The target is a FLYWCH-type domain-containing protein from Coccinellidae.

Target sequence: MNIRITQFFISGTIYVTSGLKYPKLVLDKYVFTVTVKYENKTQWTCSRNNSRKHEKRCGARLVTCGKTVHLLNKHNHDPVVDDKELRKMIPQLVTIIRGVQ

Starting minibinder: SPESEEAVRILASMSEEQLRELARRDPREFARLLRQAIKQAFIEKMGLSESAAEQVANDYMSYIEDQRKEMESPEDFIQYKVDEVQFDLSQLQ

The two are predicted to dock like this:
């Protein structure tokens, strides 16, 4: 029996702020901001995407849809959120989808 | 759509320096091509209809223009937009 897996699914925790015009999402201590929303899908972009330093913008993004998170690209920097900031946020359990390519 | 697919082919044929030169020389044409690439990426990555992707791409172009305030120079903003082209193309490969 051959089973082909083109995607990898993992449980994970995100933290989302609410009540703001531009909500933030934290995953693995990286921060994302909302860029586009349509129905129940939201694209989020790493907070360092528009860094003023011309050498390095972070290209990491993700799409949320319900309780599913699709990762799009990798971070080029270390995590930015410490544990005390996380204690002020409400965790949400999600399914994280990574492409195997 | 045929238009967004063609824009992607055009941008995919260009080197990073060619992209920067187009953005300098003809910023309106660069913006048109970039918007179409963003639209195509939203269709393929978020499964939007043609009309919904058009609407969302326009909103995202507004977000991109707002980022101009965060750039140190016009050349930095040009590179920011070129980086967006390269990201969207990477999502379509």
């Amino acid at each position: 029996m051959n089973i082909r897996i083109t995607q990898f699914f993992i449980s994970g925790t995100i933290y989302v702020t609410s009540g703001l015009k531009y909500p933030k999402l934290v995953l693995d201590k990286y921060v994302f901001t909302v860029t586009v929303k349509y129905e129940n899908k939201t694209q989020w972009t790493c907070s360092r995407n528009n860094s003023r330093k011309h050498e390095k913008r972070c290209g990491a993004r993700l799409v949320t849809c319900g309780k599913t998170v699709h990762l799009l690209n990798k971070h080029n920097h270390d995590p930015v959120v410490d544990d005390k900031e996380l204690r002020k946020m409400i965790p949400q359990l999600v399914t994280i989808i990574r492409g195997v390519q | 759509s045929p238009e967004s697919e063609e824009a992607v082919r055009i941008l995919a044929s260009m080197s990073e320096e060619q992209l920067r030169e187009l953005a300098r020389r003809d910023p309106r044409e660069f913006a048109r091509l970039l918007r179409q690439a963003i639209k195509q990426a939203f269709i393929e990555k978020m499964g939007l209809s043609e009309s919904a992707a058009e609407q969302v791409a326009n909103d995202y172009m507004s977000y991109i223009e707002d980022q101009r305030k965060e750039m140190e120079s016009p050349e930095d903003f040009i590179q920011y937009k070129v980086d967006e082209v390269q990201f969207d193309l990477s999502q379509l490969q």

The structures are computed rather than measured, so every effect on binding is a prediction.

We begin with two replacements in the binder's third helix, Leu34→Arg and Met46→Trp, and predicted affinity rises sharply. Position 34 makes no lasting contact before or after. Met46 touched only the target's Lys41, with a backbone hydrogen bond; tryptophan gives up that bond but lies against Tyr38, Lys41, Thr42, Gln43 and Val63. Elsewhere, the binder's Tyr60 and Asp76 gain hydrogen bonds to the target's Gln43 and Arg57, while its Tyr80 loses one to Asn49. The broad indole ring is the likelier cause, though the replacements are not separated. Both carry forward into the current lead.

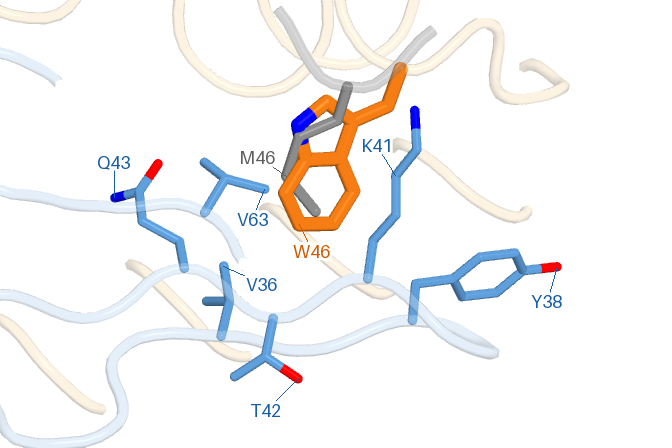
Met46→Trp beside the target's Tyr38, Lys41, Gln43 and Val63, with the old side chain gray, the new one orange and target residues blue. These views use one predicted model apiece and draw its polar contacts as dashes; only those that persist from model to model count as bonds in the text.

Next come Val56→Tyr and Tyr63→Ser, which rank far worse. Val56 sat against the target's Val36 and Tyr38, and Tyr63 against its Thr35. The variant cannot be placed reliably, so we can only infer that tyrosine crowds a snug site, or that serine leaves too little surface.

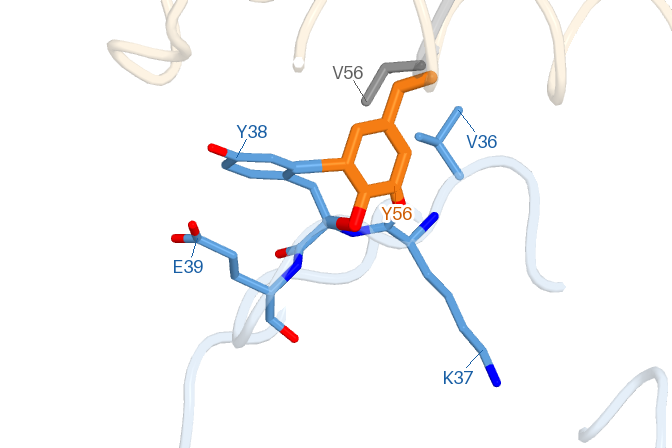
Val56→Tyr near the target's Val36 and Tyr38.

With Trp46→Met and Ala52→Glu, predicted affinity falls steeply and the binding arrangement becomes uncertain. We give up the wide tryptophan contact and put a charge where a methyl group met the target's Tyr38. Methionine was compatible with the starting interface, so the glutamate may well share the blame.

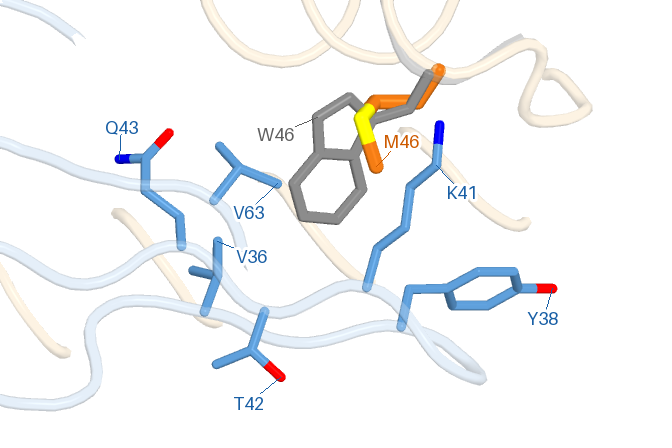
Trp46→Met, overlaid on the earlier pose, with the target's Tyr38, Lys41 and Val63.

Phe42→His with Tyr63→Glu is expected to reduce affinity greatly. The original rings rested on the target's Val36 and Thr35, respectively. No dependable complex emerges, perhaps because these more polar side chains are costly to bury against a strand.

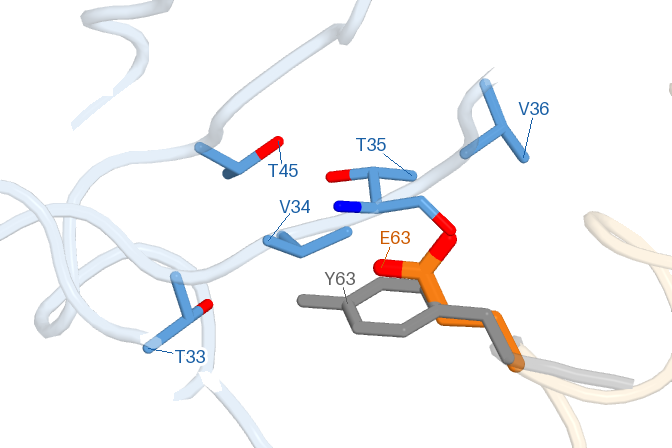
Tyr63→Glu, overlaid on the earlier pose, near the target's Thr35 and Val36.

Now take Asp76→Glu and Tyr80→Phe in the fifth helix: the pair ranks far worse. Both original residues engaged the target's Arg57, the aspartate through a salt bridge and a backbone hydrogen bond, the tyrosine by lying against it. Charge and ring survive, yet the model finds no convincing placement. Side-chain length or the hydroxyl may matter here.

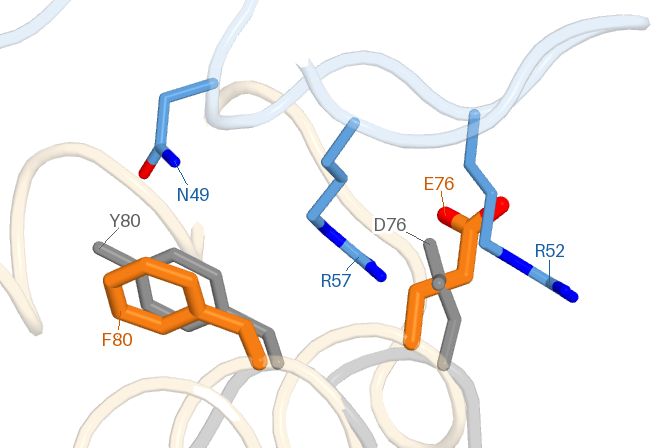
Asp76→Glu and Tyr80→Phe, overlaid on the earlier pose, around the target's Arg57.

For Phe42→Leu and Glu72→Asp, predicted affinity falls a long way. Phe42 met the target's Val36, and the binder's Glu72, in a loop, met Arg52. Both replacements are smaller and might fall short of their partners, but the modelled complex is too uncertain to show it.

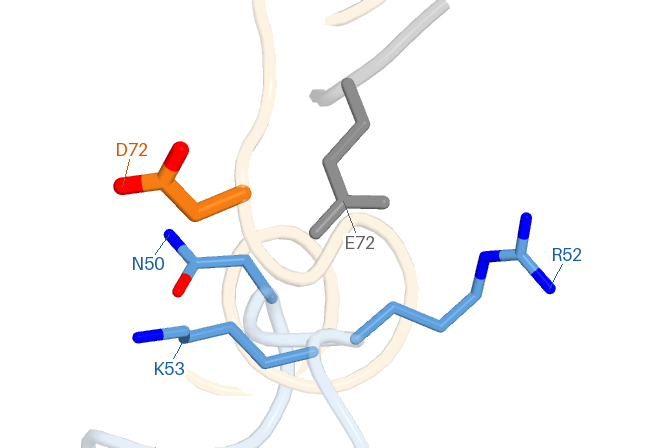
Glu72→Asp, overlaid on the earlier pose, near the target's Arg52.

The next trial combines Tyr60→Val with Asp76→Gln, and it ranks far worse. Tyr60 covered the target's Thr35 and Val36 while hydrogen bonding to Gln43 and Arg61. Valine has neither that reach nor a hydroxyl, and neutral glutamine cannot form a salt bridge with the target's Arg57. Either loss could explain why no clear binding mode remains.

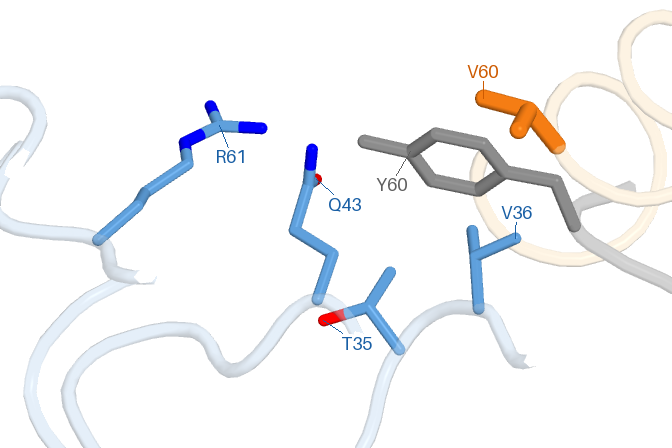
Tyr60→Val among the target's Thr35, Val36, Gln43 and Arg61.

Asp76→Ser plus Phe87→Ile is expected to reduce affinity substantially, and the binder's position is unresolved. Serine removes the charge facing the target's Arg57. Isoleucine removes the ring beside its Arg61, and a flat aromatic face generally suits arginine better than a branched chain does.

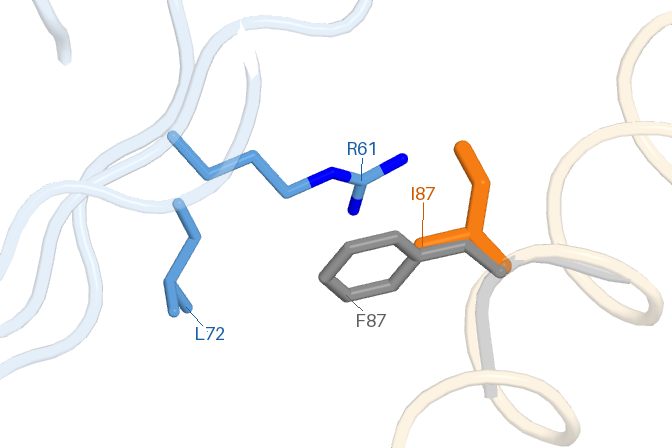
Phe87→Ile, overlaid on the earlier pose, with the target's Arg61 and Leu72.

Pair Glu72→Pro with Phe87→Ile, and predicted affinity again falls sharply, without a trustworthy structure. Proline constrains the loop and removes the glutamate that touched the target's Arg52. Seeing isoleucine in both trials makes us suspect that Phe87 matters, although it never changes alone.

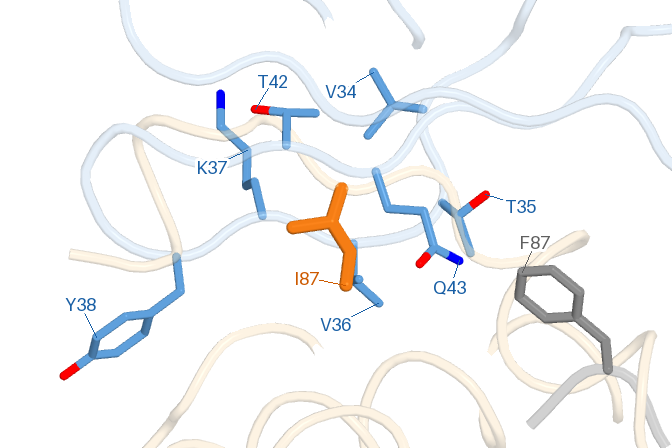
Phe87→Ile, overlaid on the earlier pose, with target residues including Val36 and Tyr38.

We turn to Tyr60→Glu and Asp76→Tyr, which rank far worse. Glutamate might in principle pair with the target's Arg61, but it offers no ring to cover Thr35 and Val36. Tyrosine at 76, meanwhile, forfeits the salt bridge to the target's Arg57. This is chemical reasoning only, since the docking is unreliable.

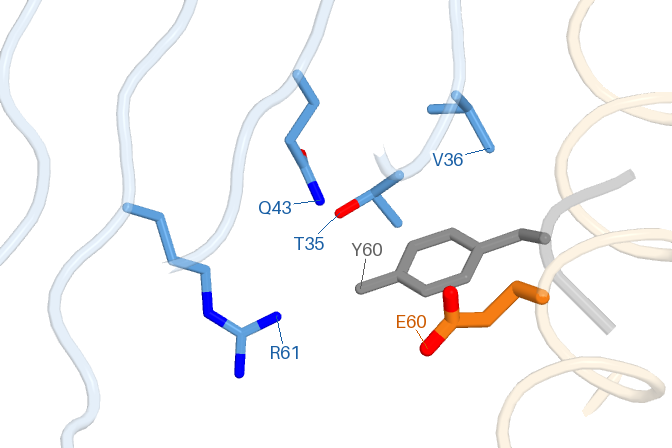
Tyr60→Glu, overlaid on the earlier pose, among the target's Thr35, Val36, Gln43 and Arg61.

Ala52→Tyr and Met71→Gln together are expected to reduce affinity markedly. Alanine sat against the target's Tyr38, and methionine against its Asn50. We get no credible new contacts to inspect, but tyrosine, like glutamate earlier, may need more room than position 52 offers.

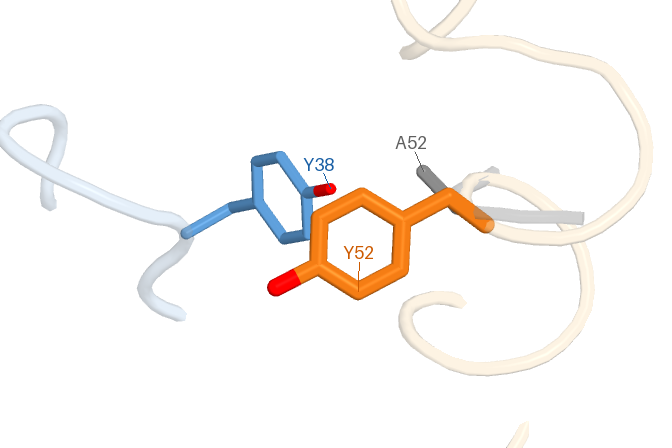
Ala52→Tyr, overlaid on the earlier pose, beside the target's Tyr38.

With Tyr60→Val and Tyr63→Arg, the design ranks far worse, and here we do have a structure to read. Arginine keeps contact with the target's Thr35 and adds a hydrogen bond to its backbone. Valine, however, only grazes the target's Val36, losing Thr35 and the bonds to Gln43 and Arg61. The binder's Asp76 also loses its salt bridge. The new contacts apparently cannot repay these losses.

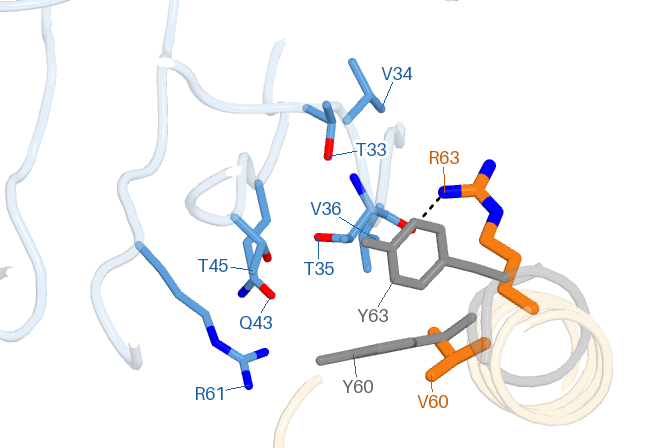
Tyr63→Arg and Tyr60→Val near the target's Thr35, Val36, Gln43 and Arg61.

When we make Val56→Phe and Glu72→Trp, predicted affinity falls heavily and no well-defined complex forms in the model. As with tyrosine at 56, a ring may be too bulky against the target's Val36 and Tyr38. Tryptophan also puts a large neutral group where an acid met the target's Arg52.

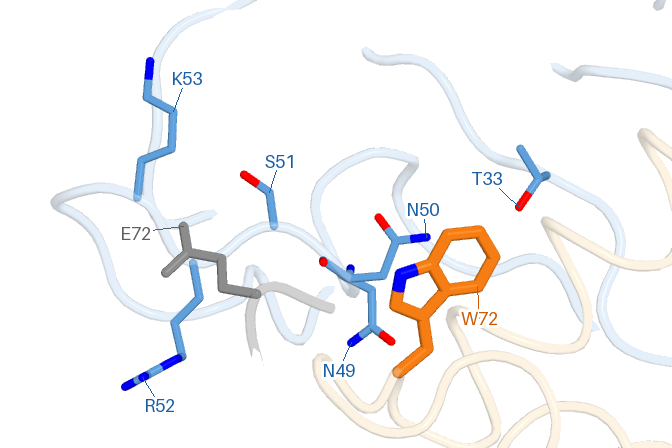
Glu72→Trp, overlaid on the earlier pose, near the target's Asn50, Arg52 and Lys53.

Gln55→His and Asp59→Ser, both in the fourth helix, rank worse. Position 55 has no persistent contact in either form, and serine loses only the aspartate's faint touch on the target's Val36. The contacts do little to explain this one.

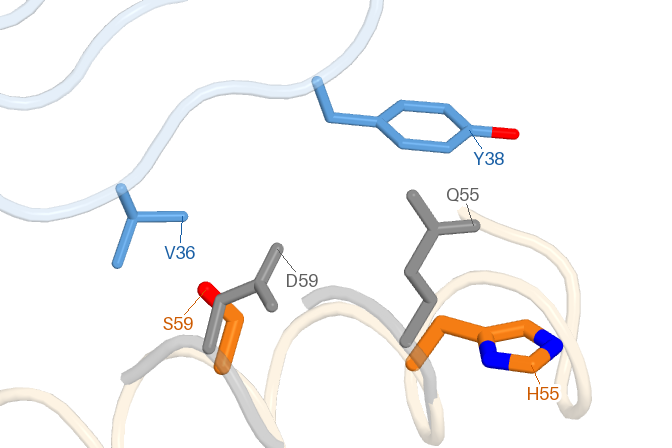
Asp59→Ser and Gln55→His near the target's Val36 and Tyr38.

Then we try Ala53→Gly and Gln86→Asn, and predicted affinity rises. Neither position holds a contact with the target before or after, so the contacts leave the gain unexplained. Both replacements join the current lead.

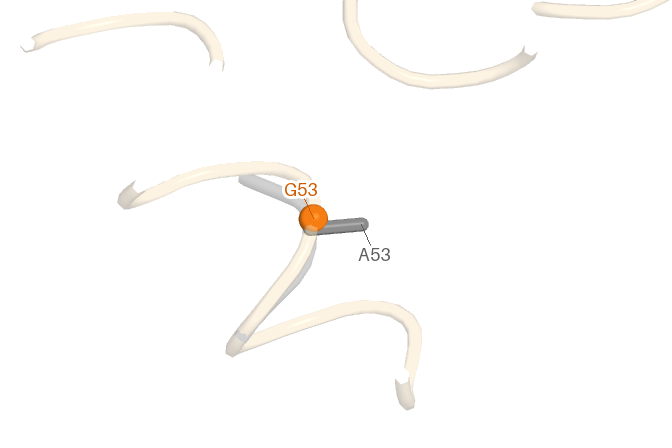
Ala53→Gly, with no target residue close enough to draw.

Ser62→Leu with Ser90→Asp ranks far worse. Neither serine had a regular partner on the target, yet the variant's placement becomes doubtful. An effect on the binder's own helices is possible, but the contacts offer no answer.

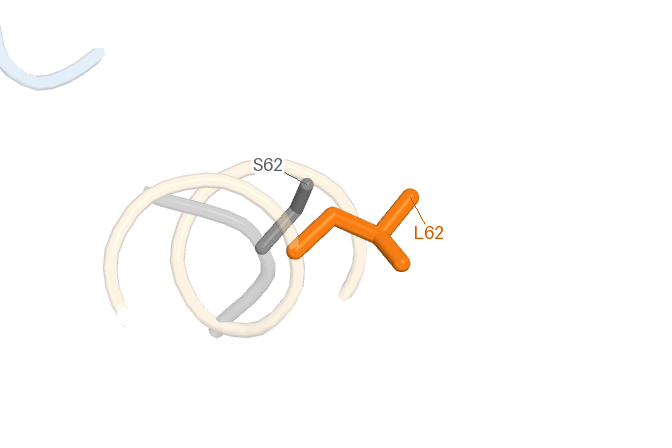
Ser62→Leu, overlaid on the earlier pose, with no target residue close enough to draw.

So the best design overall carries Leu34→Arg, Met46→Trp, Ala53→Gly and Gln86→Asn. It ranks far better than the start, and its interface is modelled with confidence.

Final sequence: SPESEEAVRILASMSEEQLRELARRDPREFARLRRQAIKQAFIEKWGLSESAGEQVANDYMSYIEDQRKEMESPEDFIQYKVDEVNFDLSQLQ

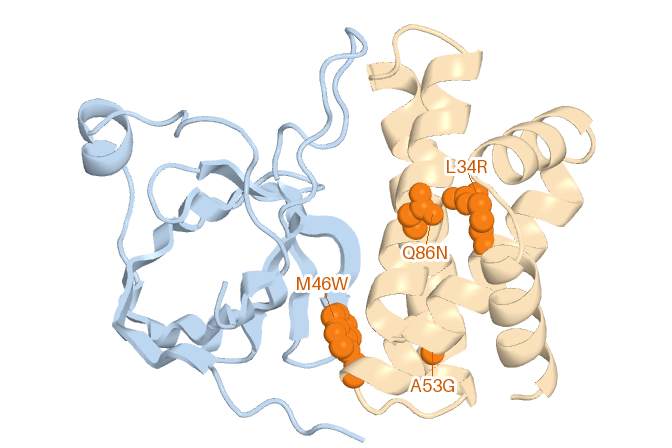
The whole final complex, with the target pale blue, the binder pale orange and side chains that differ from the start as orange spheres.

What does this target want? Because the replacements came in pairs, the lessons for single positions are inferences. Along the target's strands, the predictions favor aromatic cover: the binder's Trp46 across Tyr38, Lys41, Thr42, Gln43 and Val63, its Phe42 on Val36, and its Tyr63 on Thr35. The binder's Tyr60 both covers Thr35 and Val36 and hydrogen bonds to Arg61. Close to the target's Tyr38, they favor compact side chains, the binder's Ala52 and Val56.

Around the target's arginines, the predictions favor acids alongside rings. Arg57 takes salt bridges from the binder's Asp76 and Asp83, with Tyr80 beside it; Arg61 takes one from the binder's Glu84, with Phe87 beside it. The binder's Glu72 meets the target's Arg52, while its Gln67, Glu70 and Met71 surround Asn50.

On these predictions, we should avoid enlarging binder positions 52 and 56, giving up the rings at 42, 46, 60, 63 and 87, or assuming that a similar side chain can stand in for Glu72, Asp76 or Tyr80.